Side-chain replacements in a minibinder for glycine cleavage system H protein

Target, the H protein of Methylacidiphilum infernorum: MNIPSDRLYTDTHEWVNVSGDVATVGITEHAQRELSDIVYIELPKVGERFNQKAVVGVVESVKAASDLYAPVSGEILAVNTQLVEQPSLINSNPYGEGWIFKMKMTNPDELSSLKDAEAYQELLQDKE

Starting binder, 74 residues: GMEEVAREVLRQIPFLDEYEEEVATVILRGGLRKLAREIRRNQLGPEEAARRLEELIDQFLRAFNSWVARYRAQ

The site combines nonpolar patches with several acidic side chains. Binder helix 2 lies against the target's Val39 and Tyr40, on a strand, and Val62, in a loop, and forms salt bridges to the target's Glu42 and Glu60. Binder helix 3 reaches the target's Asp37, Val39, Val84, Glu85 and Gln86. All structures and binding outcomes here are computed, not measured. Each step modifies the best design so far, called the incumbent, and is compared with it. Replaced residues always belong to the binder.

Step 1 changes Val23 to Thr and Ser66 to Gly. With these in place, predicted binding is much weaker than for the incumbent, and no reliable bound arrangement emerges. Val23 in helix 2 rests on the target's Val39, while Ser66 in helix 3 only grazes the target's Glu85. Threonine brings a hydroxyl into a nonpolar contact and glycine tends to loosen a helix, so either could be responsible.

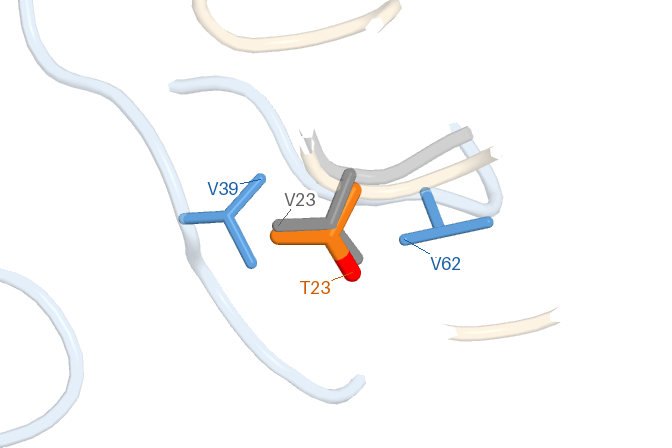
Val23 to Thr near the target's Val39 and Val62, with the old side chain gray, the new one orange and target residues blue. In every panel, a dashed line is a polar contact in that particular model; only those that persist from model to model count as bonds in the text.

Step 2 changes Glu38 to Asn and Asn42 to Asp, both in helix 2. Predicted affinity turns out essentially unchanged, and the incumbent stays. Glu38 gives up a marginal contact with the target's Lys45, and neither Asn nor Asp at position 42 touches the target consistently, so little is lost or gained.

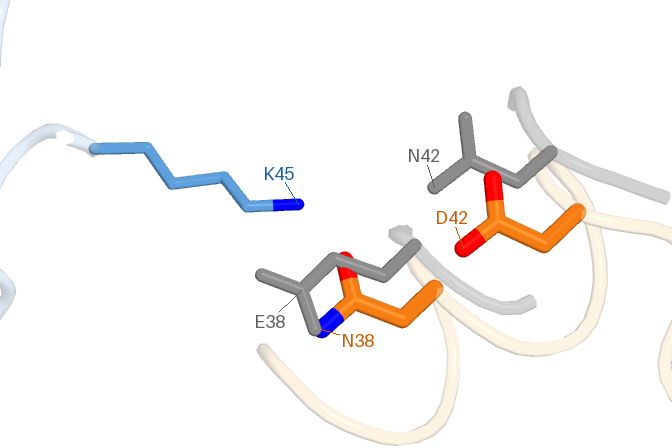
Glu38 to Asn and Asn42 to Asp, with the target's Lys45.

With Glu38 to Trp and Arg62 to His in step 3, the binder is expected to grip the target far worse. Trp38 finds no lasting partner. In helix 3, His62 still lies against the target's Glu85, but a hydrogen bond replaces the arginine's salt bridge. Gln59 also loses the target's Val84, and Trp67 its hydrogen bond to the target's Asp37. A shorter, mostly neutral histidine may anchor this helix poorly, though Trp38 could contribute.

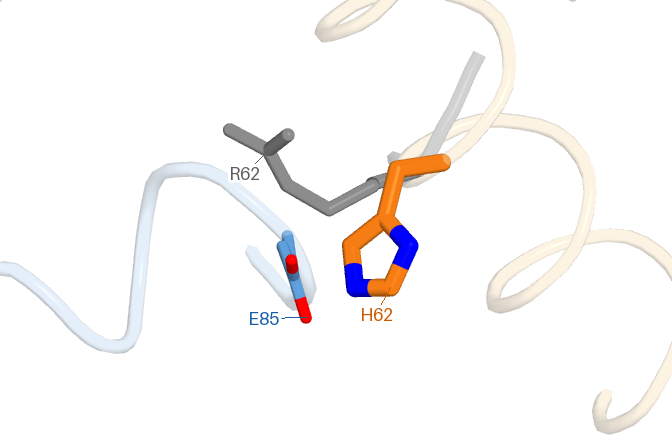
Arg62 to His beside the target's Glu85.

The thing to know about step 4, Arg37 to Ser with Ala63 to Val, is that it greatly weakens the modelled interaction, leaving the binder's placement uncertain. Serine cannot reproduce the salt bridge from Arg37 in helix 2 to the target's Glu42. Ala63 in helix 3 brushes the target's Val84 and Glu85, where a branched valine may fit badly. The two effects cannot be separated.

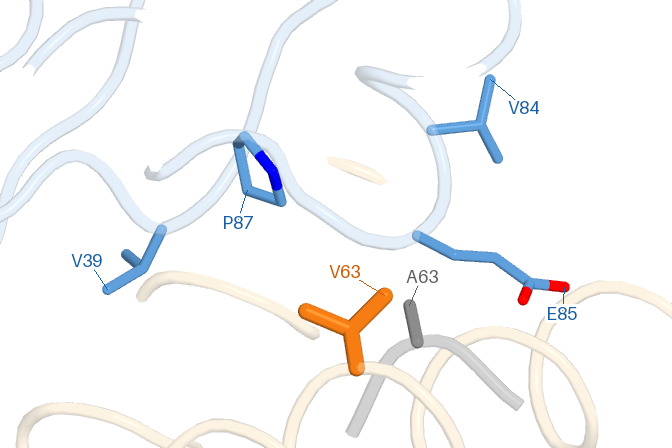
Ala63 to Val among the target's Val39, Val84, Glu85 and Pro87.

With Val23 to Arg and Ala63 to Val in step 5, computed binding is far weaker than for the incumbent, with no dependable complex. Arginine puts a long, charged side chain where valine meets the target's Val39. That looks like a poor match, but Val63 could also account for the loss.

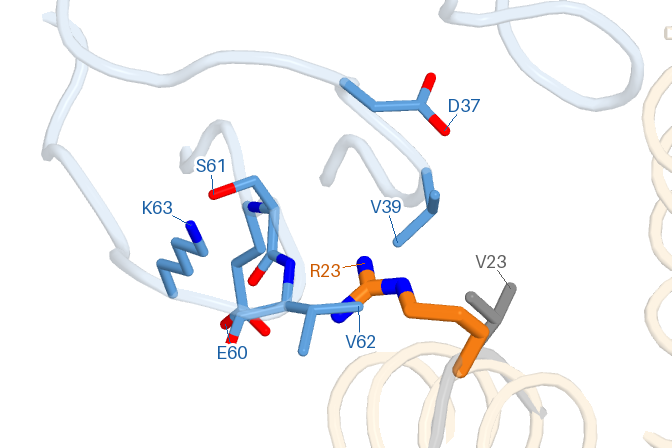
Val23 to Arg, overlaid on the earlier design's pose, near the target's Asp37, Val39, Glu60 and Val62.

Following Glu38 to Leu and Arg70 to Gln in step 6, predicted affinity is much lower, and the bound position is unresolved. Arg70 in helix 3 lies against the target's Gln86, and glutamine has less reach and no charge. Since Glu38 proves dispensable in step 2, suspicion leans toward position 70, although an exposed leucine may carry its own cost.

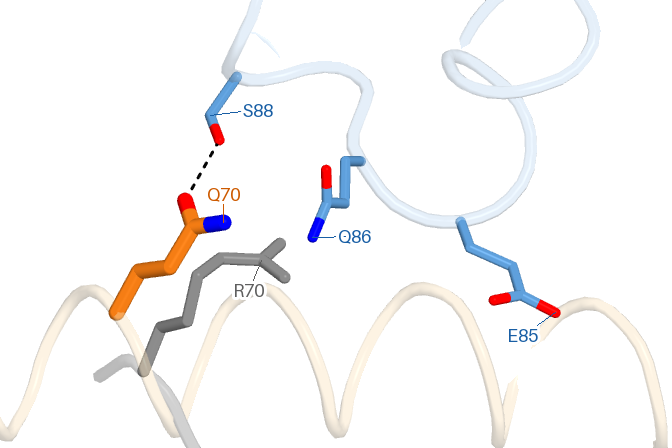
Arg70 to Gln near the target's Glu85, Gln86 and Ser88.

With Arg40 to Gln in step 7, the modelled grip is about the same, and the incumbent is kept. Neither side chain at this helix 2 position holds a contact with the target, which probably explains why the charge can go.

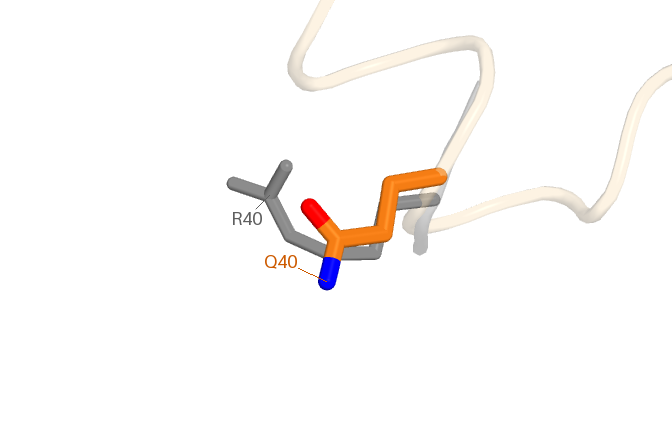
Arg40 to Gln, with no target residue close enough to draw.

Step 8, Arg33 to Glu, is predicted to weaken the interaction severely, and no convincing complex forms. Arg33 in helix 2 makes a salt bridge with the target's Glu60. Reversing the charge presumably turns attraction into repulsion, and as the only replacement it carries the whole effect.

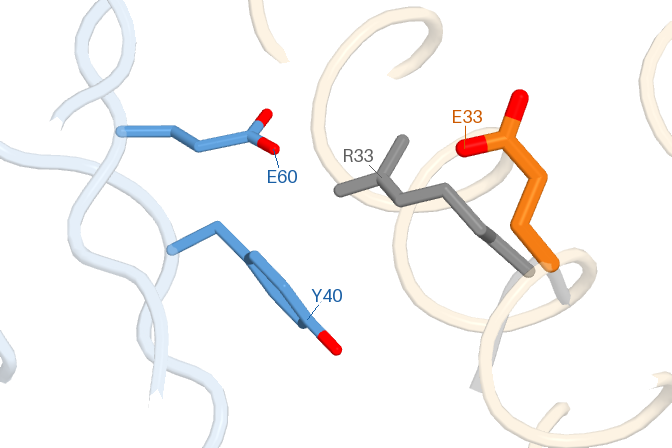
Arg33 to Glu, overlaid on the earlier design's pose, with the target's Tyr40 and Glu60.

With Ile27 to Trp and Arg62 to Met in step 9, expected binding falls far below the incumbent's, without a trustworthy placement. Ile27 in helix 2 sits on the target's Val39, where tryptophan may be too bulky. Methionine keeps some of arginine's length but cannot form the salt bridge to the target's Glu85. Either could be enough.

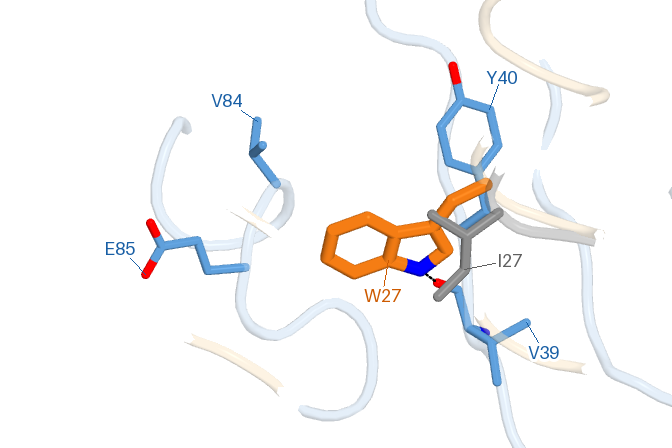
Ile27 to Trp among the target's Val39, Tyr40, Val84 and Glu85.

Following Asn42 to Glu and Ser66 to Asn in step 10, predicted affinity is higher, and this design becomes the incumbent. The binder's new Glu42 forms a salt bridge with the target's Lys45, which the shorter Asp of step 2 does not, suggesting that reach matters as well as charge. Asn66 turns serine's glancing contact into a hydrogen bond with the backbone of the target's Glu85. Both may contribute. In this design, Ala63 also settles against the target's Glu85, and Arg70 hydrogen-bonds to the target's Ser88.

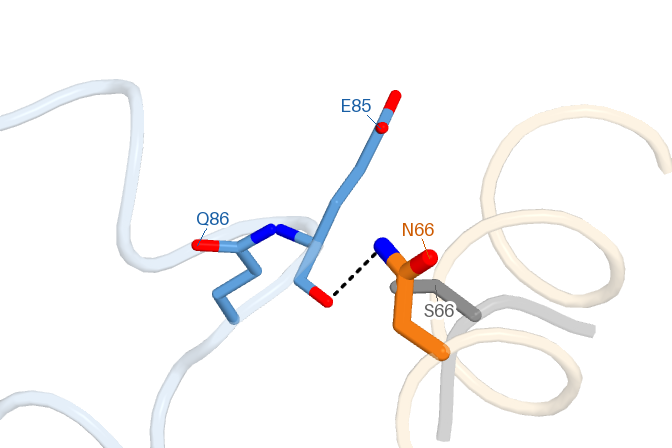
Ser66 to Asn beside the target's Glu85 and Gln86.

With Ala63 to Met and Arg70 to Lys in step 11, the binder is predicted to hold on far less well. Met63 still contacts the target's Glu85, but Lys70 only skims the target's Ser88, losing the hydrogen bond. On helix 2, Lys34 loses the target's Glu42, and the salt bridge to the target's Lys45 disappears. These distant losses suggest a shift of the whole binder, which either replacement might cause.

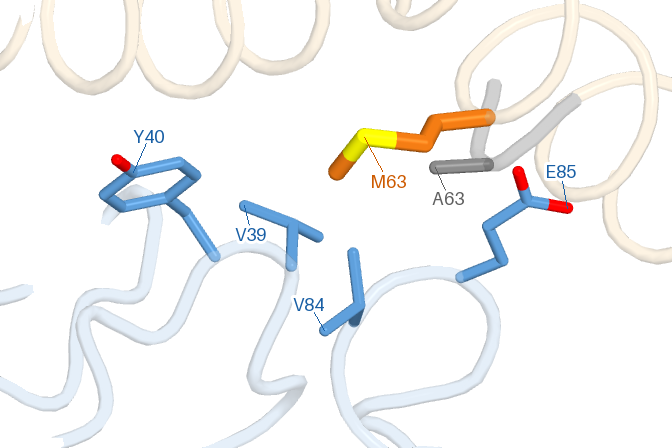
Ala63 to Met among the target's Val39, Tyr40, Val84 and Glu85.

Step 12, Ala63 to Gly, greatly weakens the computed interaction. Removing one methyl group ends the contact with the target's Glu85. That methyl probably fills a small space, and alanine also supports a helix better than glycine does.

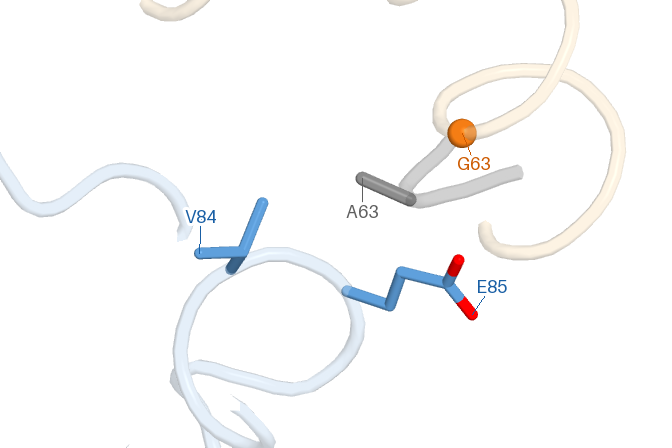
Ala63 to Gly near the target's Val84 and Glu85.

With Ala63 to Glu in step 13, predicted binding is much weaker than for the incumbent. Glu63 makes only faint contact with the target's Val84 and Glu85. Arg62 stops packing against that Glu85, and the hydrogen bonds from Trp67 and Arg70 to the target's Asp37 and Ser88 vanish. A larger, negative side chain beside a target glutamate plausibly unseats helix 3.

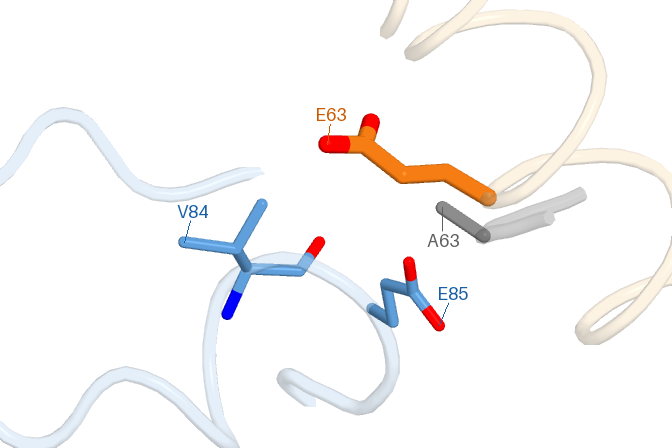
Ala63 to Glu near the target's Val84 and Glu85.

Following Gly30 to Ser and Ala63 to Tyr in step 14, modelled affinity drops sharply. Gly30 in helix 2 makes a backbone hydrogen bond to the target's Tyr40, whereas Ser30 leans on that residue and hydrogen-bonds to the target's Glu60. Tyr63 bonds to the backbone of the target's Val39 and contacts its Glu85 and Pro87. However, the salt bridges to the target's Lys45 and Glu85 both break, and Arg62 loses its packing. The added bulk seems to buy new contacts at the expense of better ones.

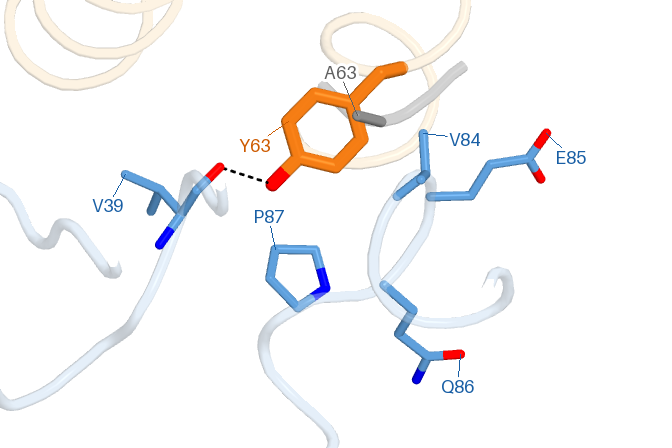
Ala63 to Tyr among the target's Val39, Val84, Glu85 and Pro87.

With Gln43 to Gly and Leu61 to Tyr in step 15, the predicted grip is better, and this design takes over as incumbent. Position 43 is in a loop and position 61 in helix 3, and neither has a stable target contact before or after. The contacts do not explain the gain, though an effect on the binder's own fold is possible.

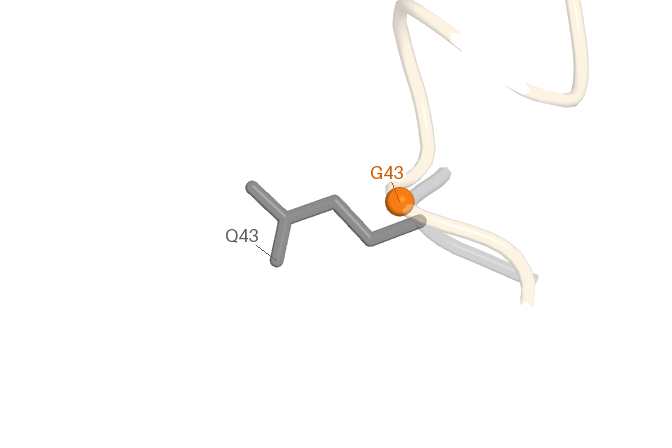
Gln43 to Gly, with no target residue close enough to draw.

Step 16, Glu22 to Lys with Ala63 to Glu, is expected to weaken the interaction greatly. Lys22 in helix 2 keeps the contact with the target's Val62. Glu63 trades the target's Glu85 for its Val84, and Asn66 gains a hydrogen bond to that Glu85. Meanwhile Gln59 and Arg62 lose their packing, and the bridge to the target's Lys45 goes. Glu63 alone causes a large loss in step 13, so little can be concluded about Lys22.

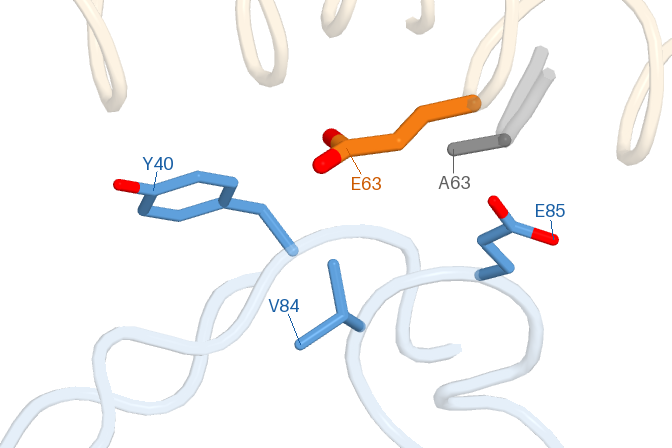
Ala63 to Glu with the target's Tyr40, Val84 and Glu85.

With Leu16 to Glu in step 17, computed binding is stronger than for the incumbent, and the replacement is carried forward. This loop position has no persistent target contact with either residue. Glutamate may suit a solvent-facing loop better, but the interface offers no direct explanation.

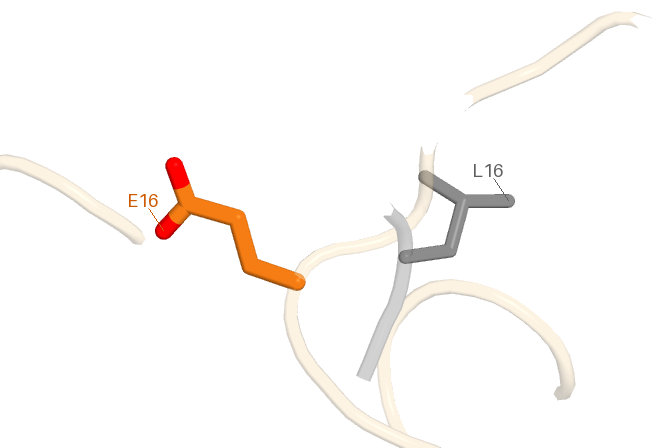
Leu16 to Glu, with no target residue close enough to draw.

Following Gly30 to Arg and Ala63 to Ser in step 18, predicted affinity is far lower, and the binder has no well-defined position. Arginine probably crowds the spot where Gly30 approaches the target's Tyr40, while serine adds a hydroxyl where alanine meets the target's Glu85. As in step 14, the role of position 30 is not isolated.

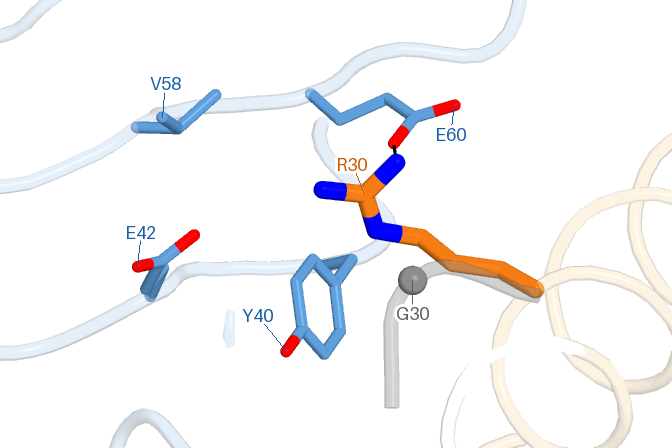
Gly30 to Arg among the target's Tyr40, Glu42, Val58 and Glu60.

With Tyr19 to Phe and Arg62 to Lys in step 19, the modelled grip is much worse. Phe19 in helix 2 keeps tyrosine's contact with the target's Val62. Lys62 still touches the target's Glu85 but forms no salt bridge, so positive charge alone apparently cannot stand in for arginine's longer, forked side chain. The missing tyrosine hydroxyl may also matter.

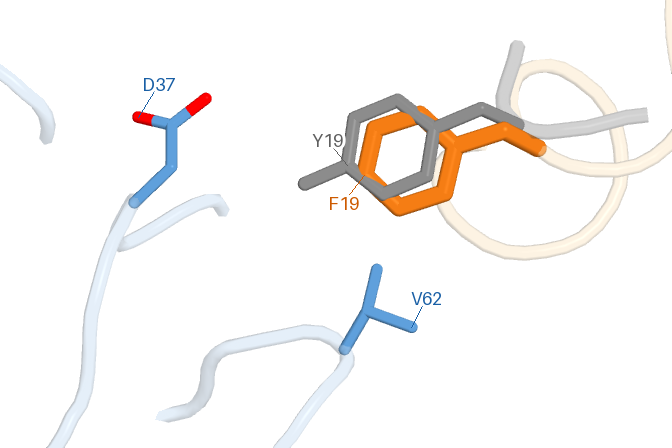
Tyr19 to Phe near the target's Asp37 and Val62.

The best design overall is that of step 17, combining Leu16 to Glu, Asn42 to Glu, Gln43 to Gly, Leu61 to Tyr and Ser66 to Asn. It is predicted to bind far better than the starting binder, with a confidently modelled interface.

Final binder: GMEEVAREVLRQIPFEDEYEEEVATVILRGGLRKLAREIRREGLGPEEAARRLEELIDQFYRAFNNWVARYRAQ

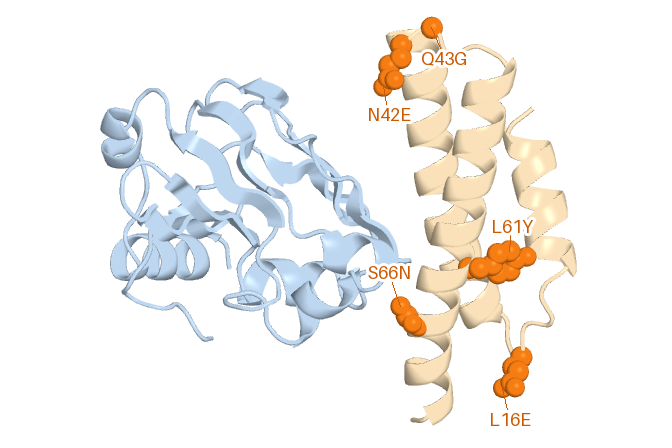
The final complex, with the target pale blue, the binder pale orange and side chains that differ from the start as orange spheres.

For this target, the predictions favor a helix 2 that covers the target's Val39 and Val62, using nonpolar Val23, Val26 and Ile27 alongside Tyr19 and Glu22, with Gly30 close to the target's Tyr40. They favor arginines at binder positions 33, 37 and 62, facing the target's Glu60, Glu42 and Glu85, and a glutamate at 42 that reaches the target's Lys45. Helix 3 does best with alanine at 63, Gln59 against the target's Val84, and hydrogen bonds from Asn66, Trp67 and Arg70 to the target's Glu85 backbone, Asp37 and Ser88. Away from the interface, Glu16 and the Gly43 and Tyr61 pair are favored for unclear reasons.

The clearest things to avoid are a negative charge at 33 and glycine or glutamate at 63, where no alternative to alanine fares well. Evidence from paired replacements also argues, less firmly, against polar residues at 23, added bulk at 27 or 30, and giving up the arginines at 37, 62 or 70.